Fitting a helical minibinder to a YCII-related protein

The site poses a problem of mixed chemistry. Small alanines and larger hydrophobic side chains lie among acidic residues, a glutamine and an arginine, mostly on helices and loops. A binder has to cover the nonpolar patches while leaving the polar groups either a partner or access to water.

The target is a YCII-related domain-containing protein from Corynebacterium, possibly a single domain of it: MKYFAVHYQYADESPEIVALRPVHREWLAALGAADQLVGSGPYTDGQGGALIIIRLPETATVSDAEELMDEDPFSREKALEGRSIREWNPVLNVFRSPDEDLN

The starting design is a 79-residue minibinder: GGSEEELSEETLIRLLAMAFEYYERASSPVAKEVALQWYESILRQLYSVSTSPETKRRLARLLREVRKLKKKVKQEQQQ

The two are predicted to dock like this:
């Protein structure tokens, strides 16, 4: 698998982001069900934005990741102030349920 | 932790249309594989939530066709 870190830029209180957040989360849940989402969440430092980590086939490029992320309702509705995507190597990964607690 | 959120049938139908459009726009064999994996996952979820036997039969047919297409696209990546 090849991993990508996606950084979104948007204002914390953007009305467009707030309005789109439910459909954005539905979209992320579909990626999770397709084993394409590692984790997602807003930054908490007051500057807005979010980090999303995705995983794609080993032969994927940043361009492939950009095509996938273009389908995000945030992207389709042009709600983001900016986006950057970089290849990422999860040398250590502890985000999965650490003891297989699946609820 | 655990399973991702359950999606309503209405939401899944909307996401299926988005997945189809994404597949059509995808510009590389890898992007097409990514789109098809997404599409198949949505179809499986629709199958599990549908209560109509006719709809389930149609979804099962679509799942078989998507799986065939995924294999074809993966072969294209290896060439």
């Amino acid at each position: 698998m090849k991993y990508f870190a996606v950084h979104y830029q948007y204002a914390d209180e953007s009305p467009e982001i707030v309005a789109l957040r439910p459909v954005h989360r539905e979209w992320l849940a579909a990626l999770g069900a397709a084993d394409q989402l590692v984790g997602s969440g807003p930054y908490t430092d007051g500057q807005g934005g979010a980090l999303i980590i995705i995983r794609l086939p080993e032969t994927a490029t940043v361009s492939d990741a950009e095509e996938l992320m273009d389908e995000d309702p945030f992207s389709r509705e042009k709600a983001l102030e900016g986006r950057s995507i970089r290849e990422w190597n999860p040398v250590l990964n502890v985000f999965r349920s650490p003891d297989e607690d699946l609820n | 932790g655990g399973s991702e959120e359950e999606l309503s049938e209405e939401t899944l139908i909307r996401l299926l249309a988005m997945a189809f459009e994404y597949y059509e726009r995808a510009s590389s064999p890898v992007a097409k594989e990514v789109a098809l994996q997404w599409y198949e996952s949505i179809l499986r979820q629709l199958y599990s939530v549908s209560t109509s036997p006719e709809t389930k039969r149609r979804l099962a047919r679509l799942l078989r066709e998507v799986r065939k297409l995924k294999k074809k696209v993966k072969q294209e990546q290896q060439q």

All structures and binding outcomes here are computational estimates, and none has been measured. Each variant is built on the reference, the best design so far, and compared with it.

The first variant combines Ala31Arg and Trp38Gln, and it ranks higher than the starting design. Binder Trp38 lies against target Trp27, Ala30 and Leu31, whereas Gln38 rests on Ala34 and hydrogen-bonds to Gln36. Binder Arg31 reaches much further than alanine, forming salt bridges with target Asp64 and Glu67 and a hydrogen bond to Ser63. Nearby, binder Ser27 and Ser28 each give up a hydrogen bond to that acidic pair. Either mutation could account for the gain, and both enter the reference.

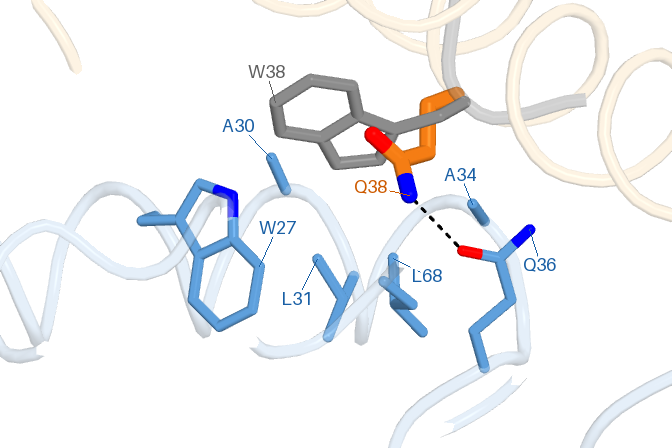
Trp38Gln among target Trp27, Ala30, Leu31, Ala34, Gln36 and Leu68, with the old side chain in gray, the new one in orange and target residues in blue. These views use one predicted model apiece and draw its polar contacts as dashes; the description keeps to bonds found in a majority of the models.

With Leu7His and Tyr22Val together, the design is far less likely to bind, by the model. His7 leans on target Glu26, which the leucine only grazes. Binder Tyr22 covers target Leu68 and Glu71, but the shorter valine reaches only Glu71, and binder Val34 also loses Leu68. Uncovering that leucine is a plausible cost, although the histidine may share the blame. Neither mutation is kept.

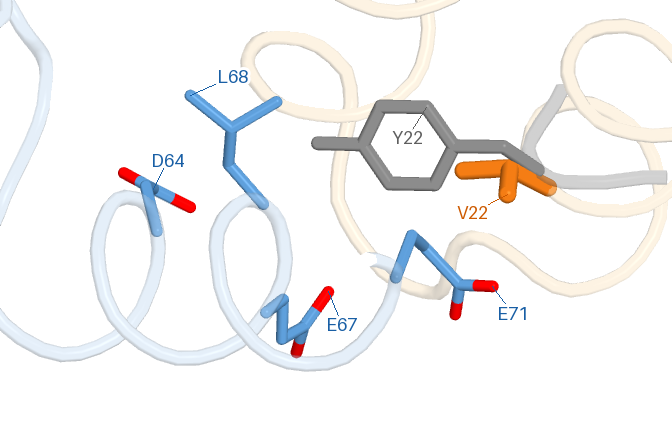
Tyr22Val beside target Asp64, Glu67, Leu68 and Glu71.

Gln38Val alone makes a much poorer predicted binder. The model no longer places the binder with confidence, so there are no new contacts to interpret. Valine cannot supply the glutamine's hydrogen bond to target Gln36, and its short, branched shape may also fit poorly by Ala34. Gln38 stays.

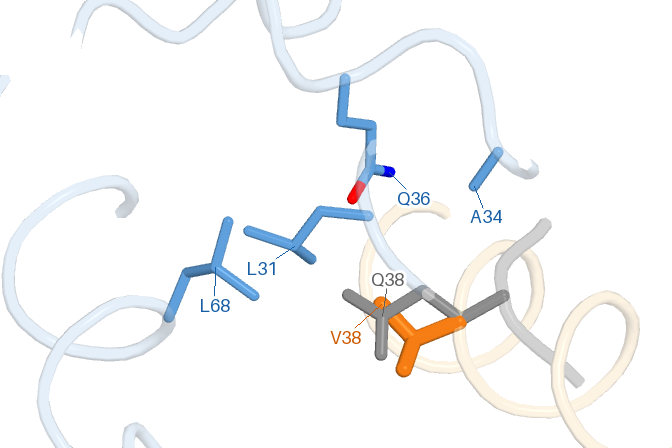
Gln38Val near target Leu31, Ala34, Gln36 and Leu68.

Gly1Ser paired with Ser41Ala comes out ahead in the prediction. Binder position 1 has no stable contact with the target in either form. Ser41 hydrogen-bonds to the backbone of target Ala33 and touches Ala34, while Ala41 simply nestles against both. A methyl group suits this nonpolar patch, and alanine favors a helix more than serine does. That makes position 41 the likelier source of the gain, though it is not tested alone. Both mutations are carried forward.

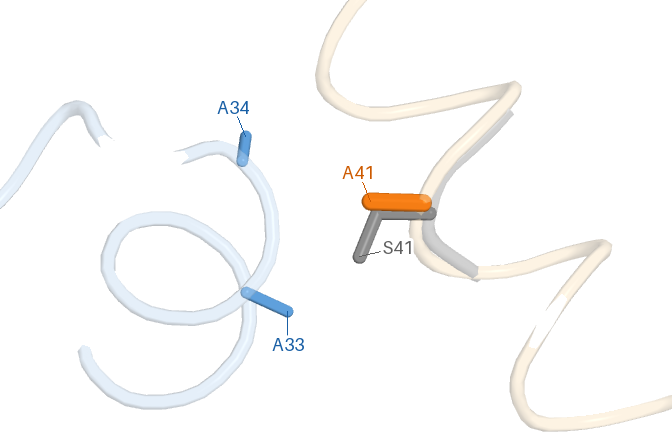
Ser41Ala next to target Ala33 and Ala34.

Phe20Met leaves the ranking essentially unchanged. Neither side chain makes lasting contact with the target, so exchanging one hydrophobic residue for another here probably matters little to the interface. The reference retains Phe20.

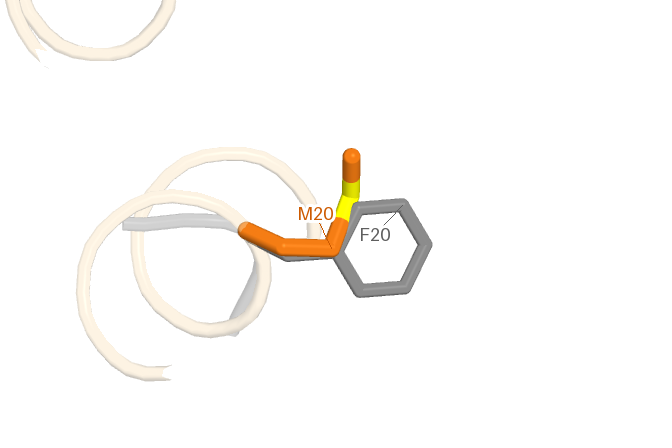
Phe20Met, with no target residue close enough to be drawn.

Arg25Tyr is expected to hurt binding. Binder Arg25 forms a salt bridge with target Glu71, despite lying near the like charge of Arg76. Tyrosine removes both the attraction and the possible repulsion, and it finds no steady partner of its own. The salt bridge seems to be worth more than the repulsion costs, and the arginine remains.

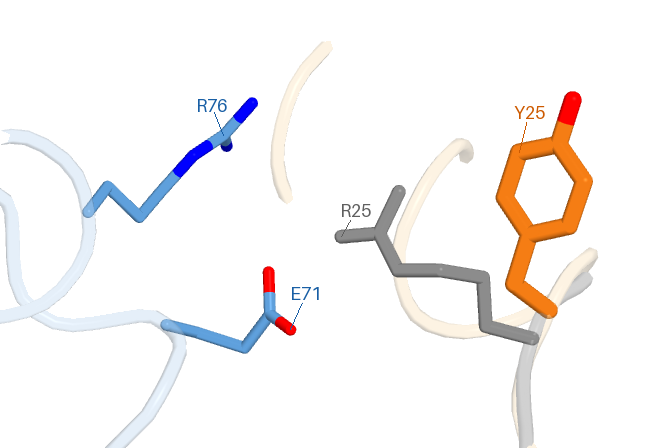
Arg25Tyr near target Glu71 and Arg76.

The next variant carries Glu21Arg and Gln38Asp, and it falls far behind in the prediction, with no reliable placement on the target. In the reference, binder Glu21 only brushes target Arg76, while Gln38 sits against Leu31 and Ala34 and hydrogen-bonds to Gln36. Arg21 could bring like charges together, and Asp38 would put a short, charged group in partly nonpolar surroundings. The two effects cannot be separated, and both mutations are dropped.

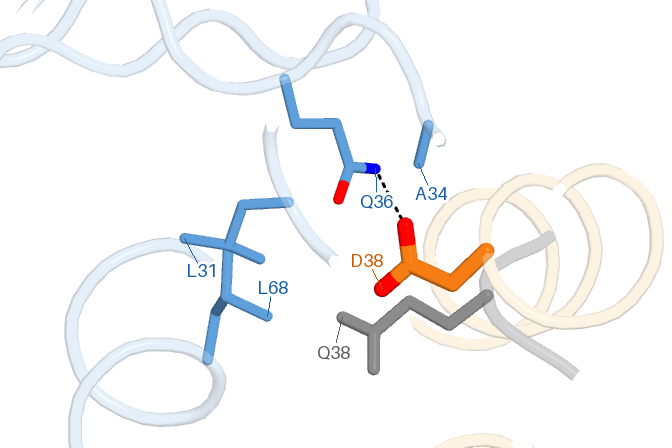
Gln38Asp near target Leu31, Ala34, Gln36 and Leu68.

Arg25Leu ranks lower than the reference. Like tyrosine, leucine gives up the salt bridge to target Glu71 and makes no dependable contact in its place. Binder Arg31 also loses a hydrogen bond to the backbone of target Ser63. Since aromatic and aliphatic replacements fare alike, the long, positive side chain is probably what counts, and Arg25 is retained.

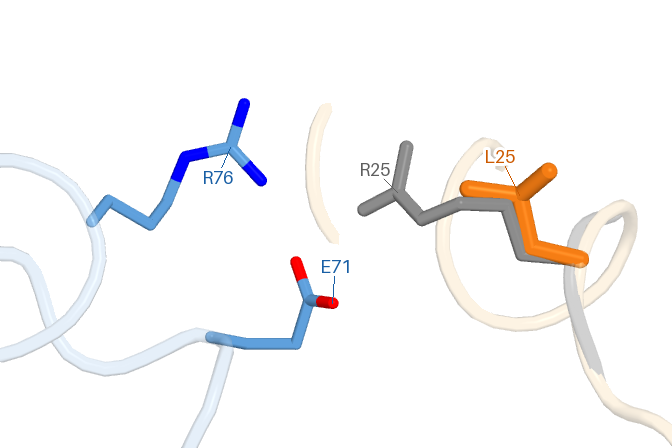
Arg25Leu near target Glu71 and Arg76.

For Ile42Leu, the prediction is about level with the reference. Both isomers rest on target Ala30, which suggests that this contact tolerates either branching pattern. Binder Met18 gains contact with target Trp27, and binder Gln37 a hydrogen bond to Gln36, without a clear benefit. Ile42 stays.

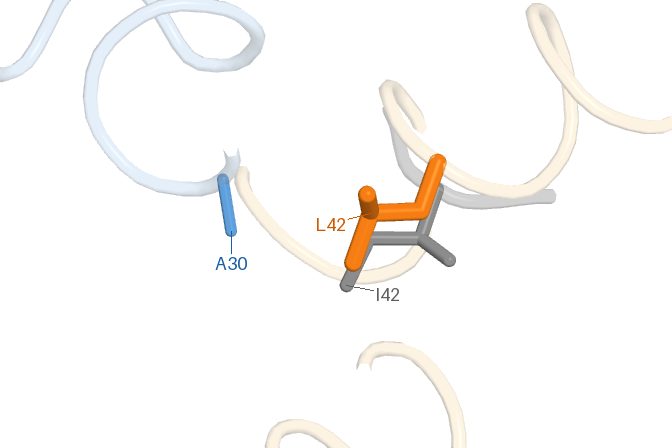
Ile42Leu against target Ala30.

Glu33Asp together with Gln37Met gives a poorer predicted binder. Binder position 33 only skims target Pro57 with either acid. Gln37 lies against target Ala34, whereas methionine makes just glancing contact with Ala34, Gln36 and Pro57. Binder Val30 also slips off target Pro57, and binder Ile42 off target Ala30. The packing appears looser overall, but neither mutation can be singled out, and neither is adopted.

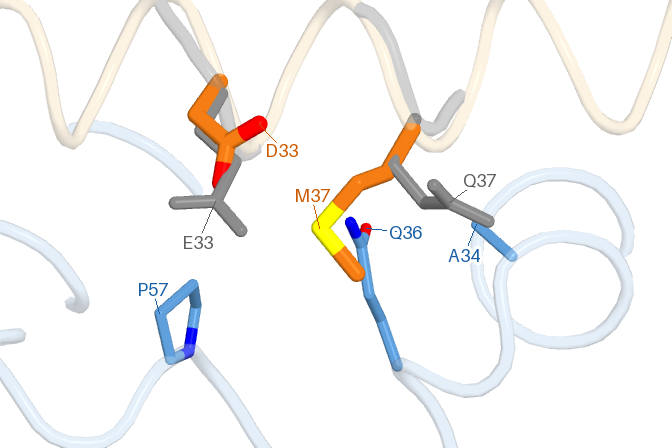
Gln37Met and Glu33Asp near target Ala34, Gln36 and Pro57.

Leu15Arg ranks far lower. Binder Leu15 spans target Glu26 and Ala30, while arginine keeps only Glu26 and forms no salt bridge with it. The losses spread, as binder Thr11, Tyr22 and Ile42 part from target Glu26, Glu67 and Ala30, respectively. A long, charged side chain probably disrupts the nonpolar packing around Ala30, even with an acid close by. The leucine is kept.

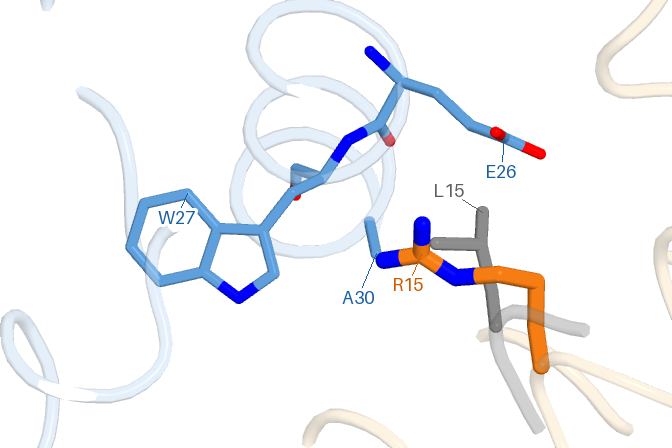
Leu15Arg beside target Glu26, Trp27 and Ala30.

Val30Gln leaves the design less likely to bind, by the model. Binder Val30 fits against target Pro57 and Ala60, but glutamine settles on no target residue, and binder Val34 loses Pro57 and Leu68. Binder Ser27 regains hydrogen bonds to target Glu67, apparently without making up the difference. This target loop seems to prefer a compact hydrophobic partner, so Val30 remains.

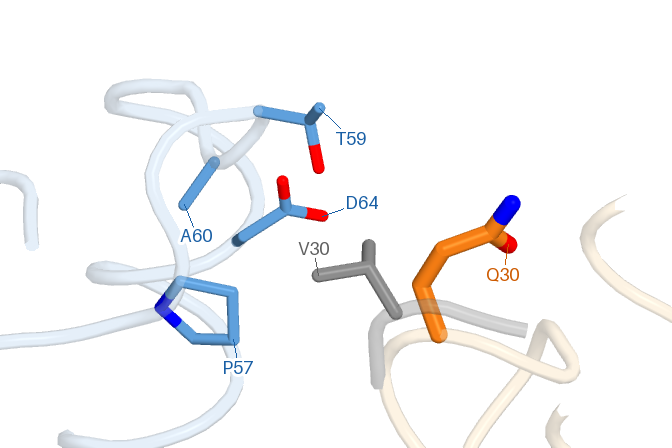
Val30Gln near target Pro57, Thr59, Ala60 and Asp64.

With Leu7Asn, the design comes out behind in the prediction. In the current reference, binder Leu7 lies on target Ala29, which the shorter, polar asparagine hardly reaches. The loss of that hydrophobic contact is the likely cause, and Leu7 stays. The result also leaves open that His7 contributed to the earlier drop alongside Val22.

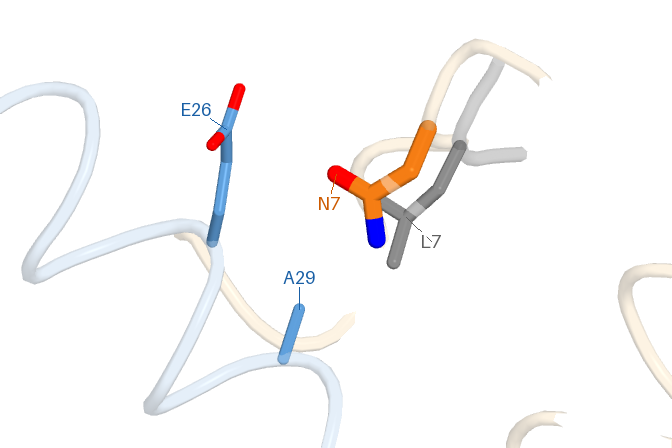
Leu7Asn near target Glu26 and Ala29.

Glu4Leu is expected to help binding. Glu4, in the binder's first helix, has no persistent contact with the target, whereas leucine lies across target Ala29, Ala30 and Ala33. These small side chains form a shallow nonpolar surface that offers a carboxylate little but that a leucine can cover. The added packing seems to outweigh losses elsewhere, including the contacts of binder Tyr22 with target Glu67 and binder Ala41 with target Ala34. Leu4 joins the reference.

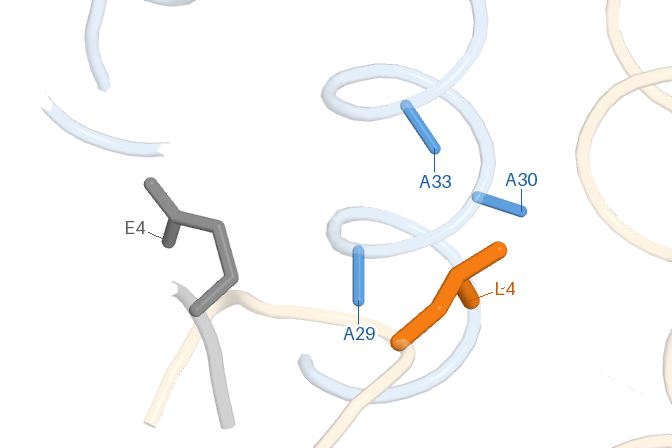
Glu4Leu by target Ala29, Ala30 and Ala33, with the old binder laid onto the new pose.

Tyr22Met makes no clear difference to predicted binding. Methionine reaches target Leu68 and Glu71 just as tyrosine does, so the ring and hydroxyl appear dispensable. Taken with the valine variant, this suggests that the position needs enough length to cover Leu68. The reference keeps Tyr22.

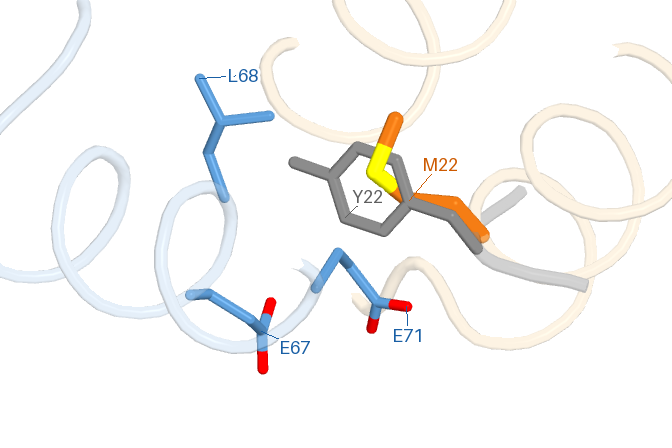
Tyr22Met beside target Glu67, Leu68 and Glu71.

Arg31Ala, a return to the starting residue, yields a better predicted binder and is kept. The arginine's salt bridges to target Asp64 and Glu67 disappear, as does its hydrogen bond to Ser63, and alanine scarcely meets either acid. In exchange, binder Ser27 hydrogen-bonds to Glu67 through both backbone and side chain, and binder Ser28 hydrogen-bonds to Asp64. The arginine may have been competing with this serine loop for the same partners. The result hints that Trp38Gln drove the first variant's gain, although the rest of the binder has changed since then.

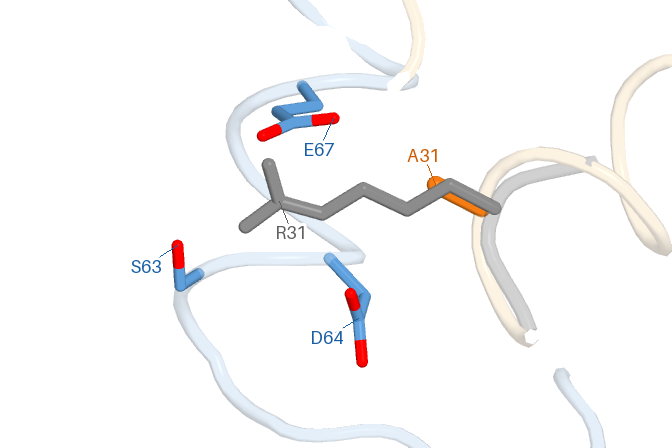
Arg31Ala near target Ser63, Asp64 and Glu67.

This last variant is the best overall. It differs from the start by Gly1Ser, Glu4Leu, Trp38Gln and Ser41Ala, ranks far higher, and has a confidently predicted interface.

Final design: SGSLEELSEETLIRLLAMAFEYYERASSPVAKEVALQQYEAILRQLYSVSTSPETKRRLARLLREVRKLKKKVKQEQQQ

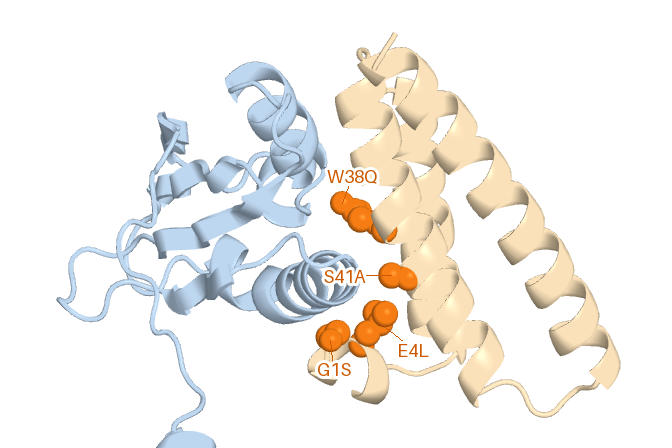
The whole final complex, with the target in pale blue, the binder in pale orange and side chains that differ from the start as orange spheres.

For this target, the predictions favor nonpolar cover over the alanine-rich stretch from Ala29 to Ala34. Leucines at binder positions 4, 7 and 15 serve this area and neighboring Glu26, with isoleucine or leucine at 42 and, less certainly, alanine at 41. Further along, compact binder Val30 and Val34 meet the region around target Pro57, and a long side chain at binder position 22, tyrosine or methionine, covers target Leu68.

The favored polar contacts are specific: binder Gln38 with target Gln36, binder Arg25 with target Glu71, and binder Ser27 and Ser28 with target Glu67 and Asp64, alongside a small residue at binder position 31. The predictions argue against charged or polar replacements for binder Leu7, Leu15 and Val30, against valine at 38, and against trading Arg25 for an uncharged hydrophobic residue. They also caution against adding a salt bridge where it may displace hydrogen bonds that the binder already makes.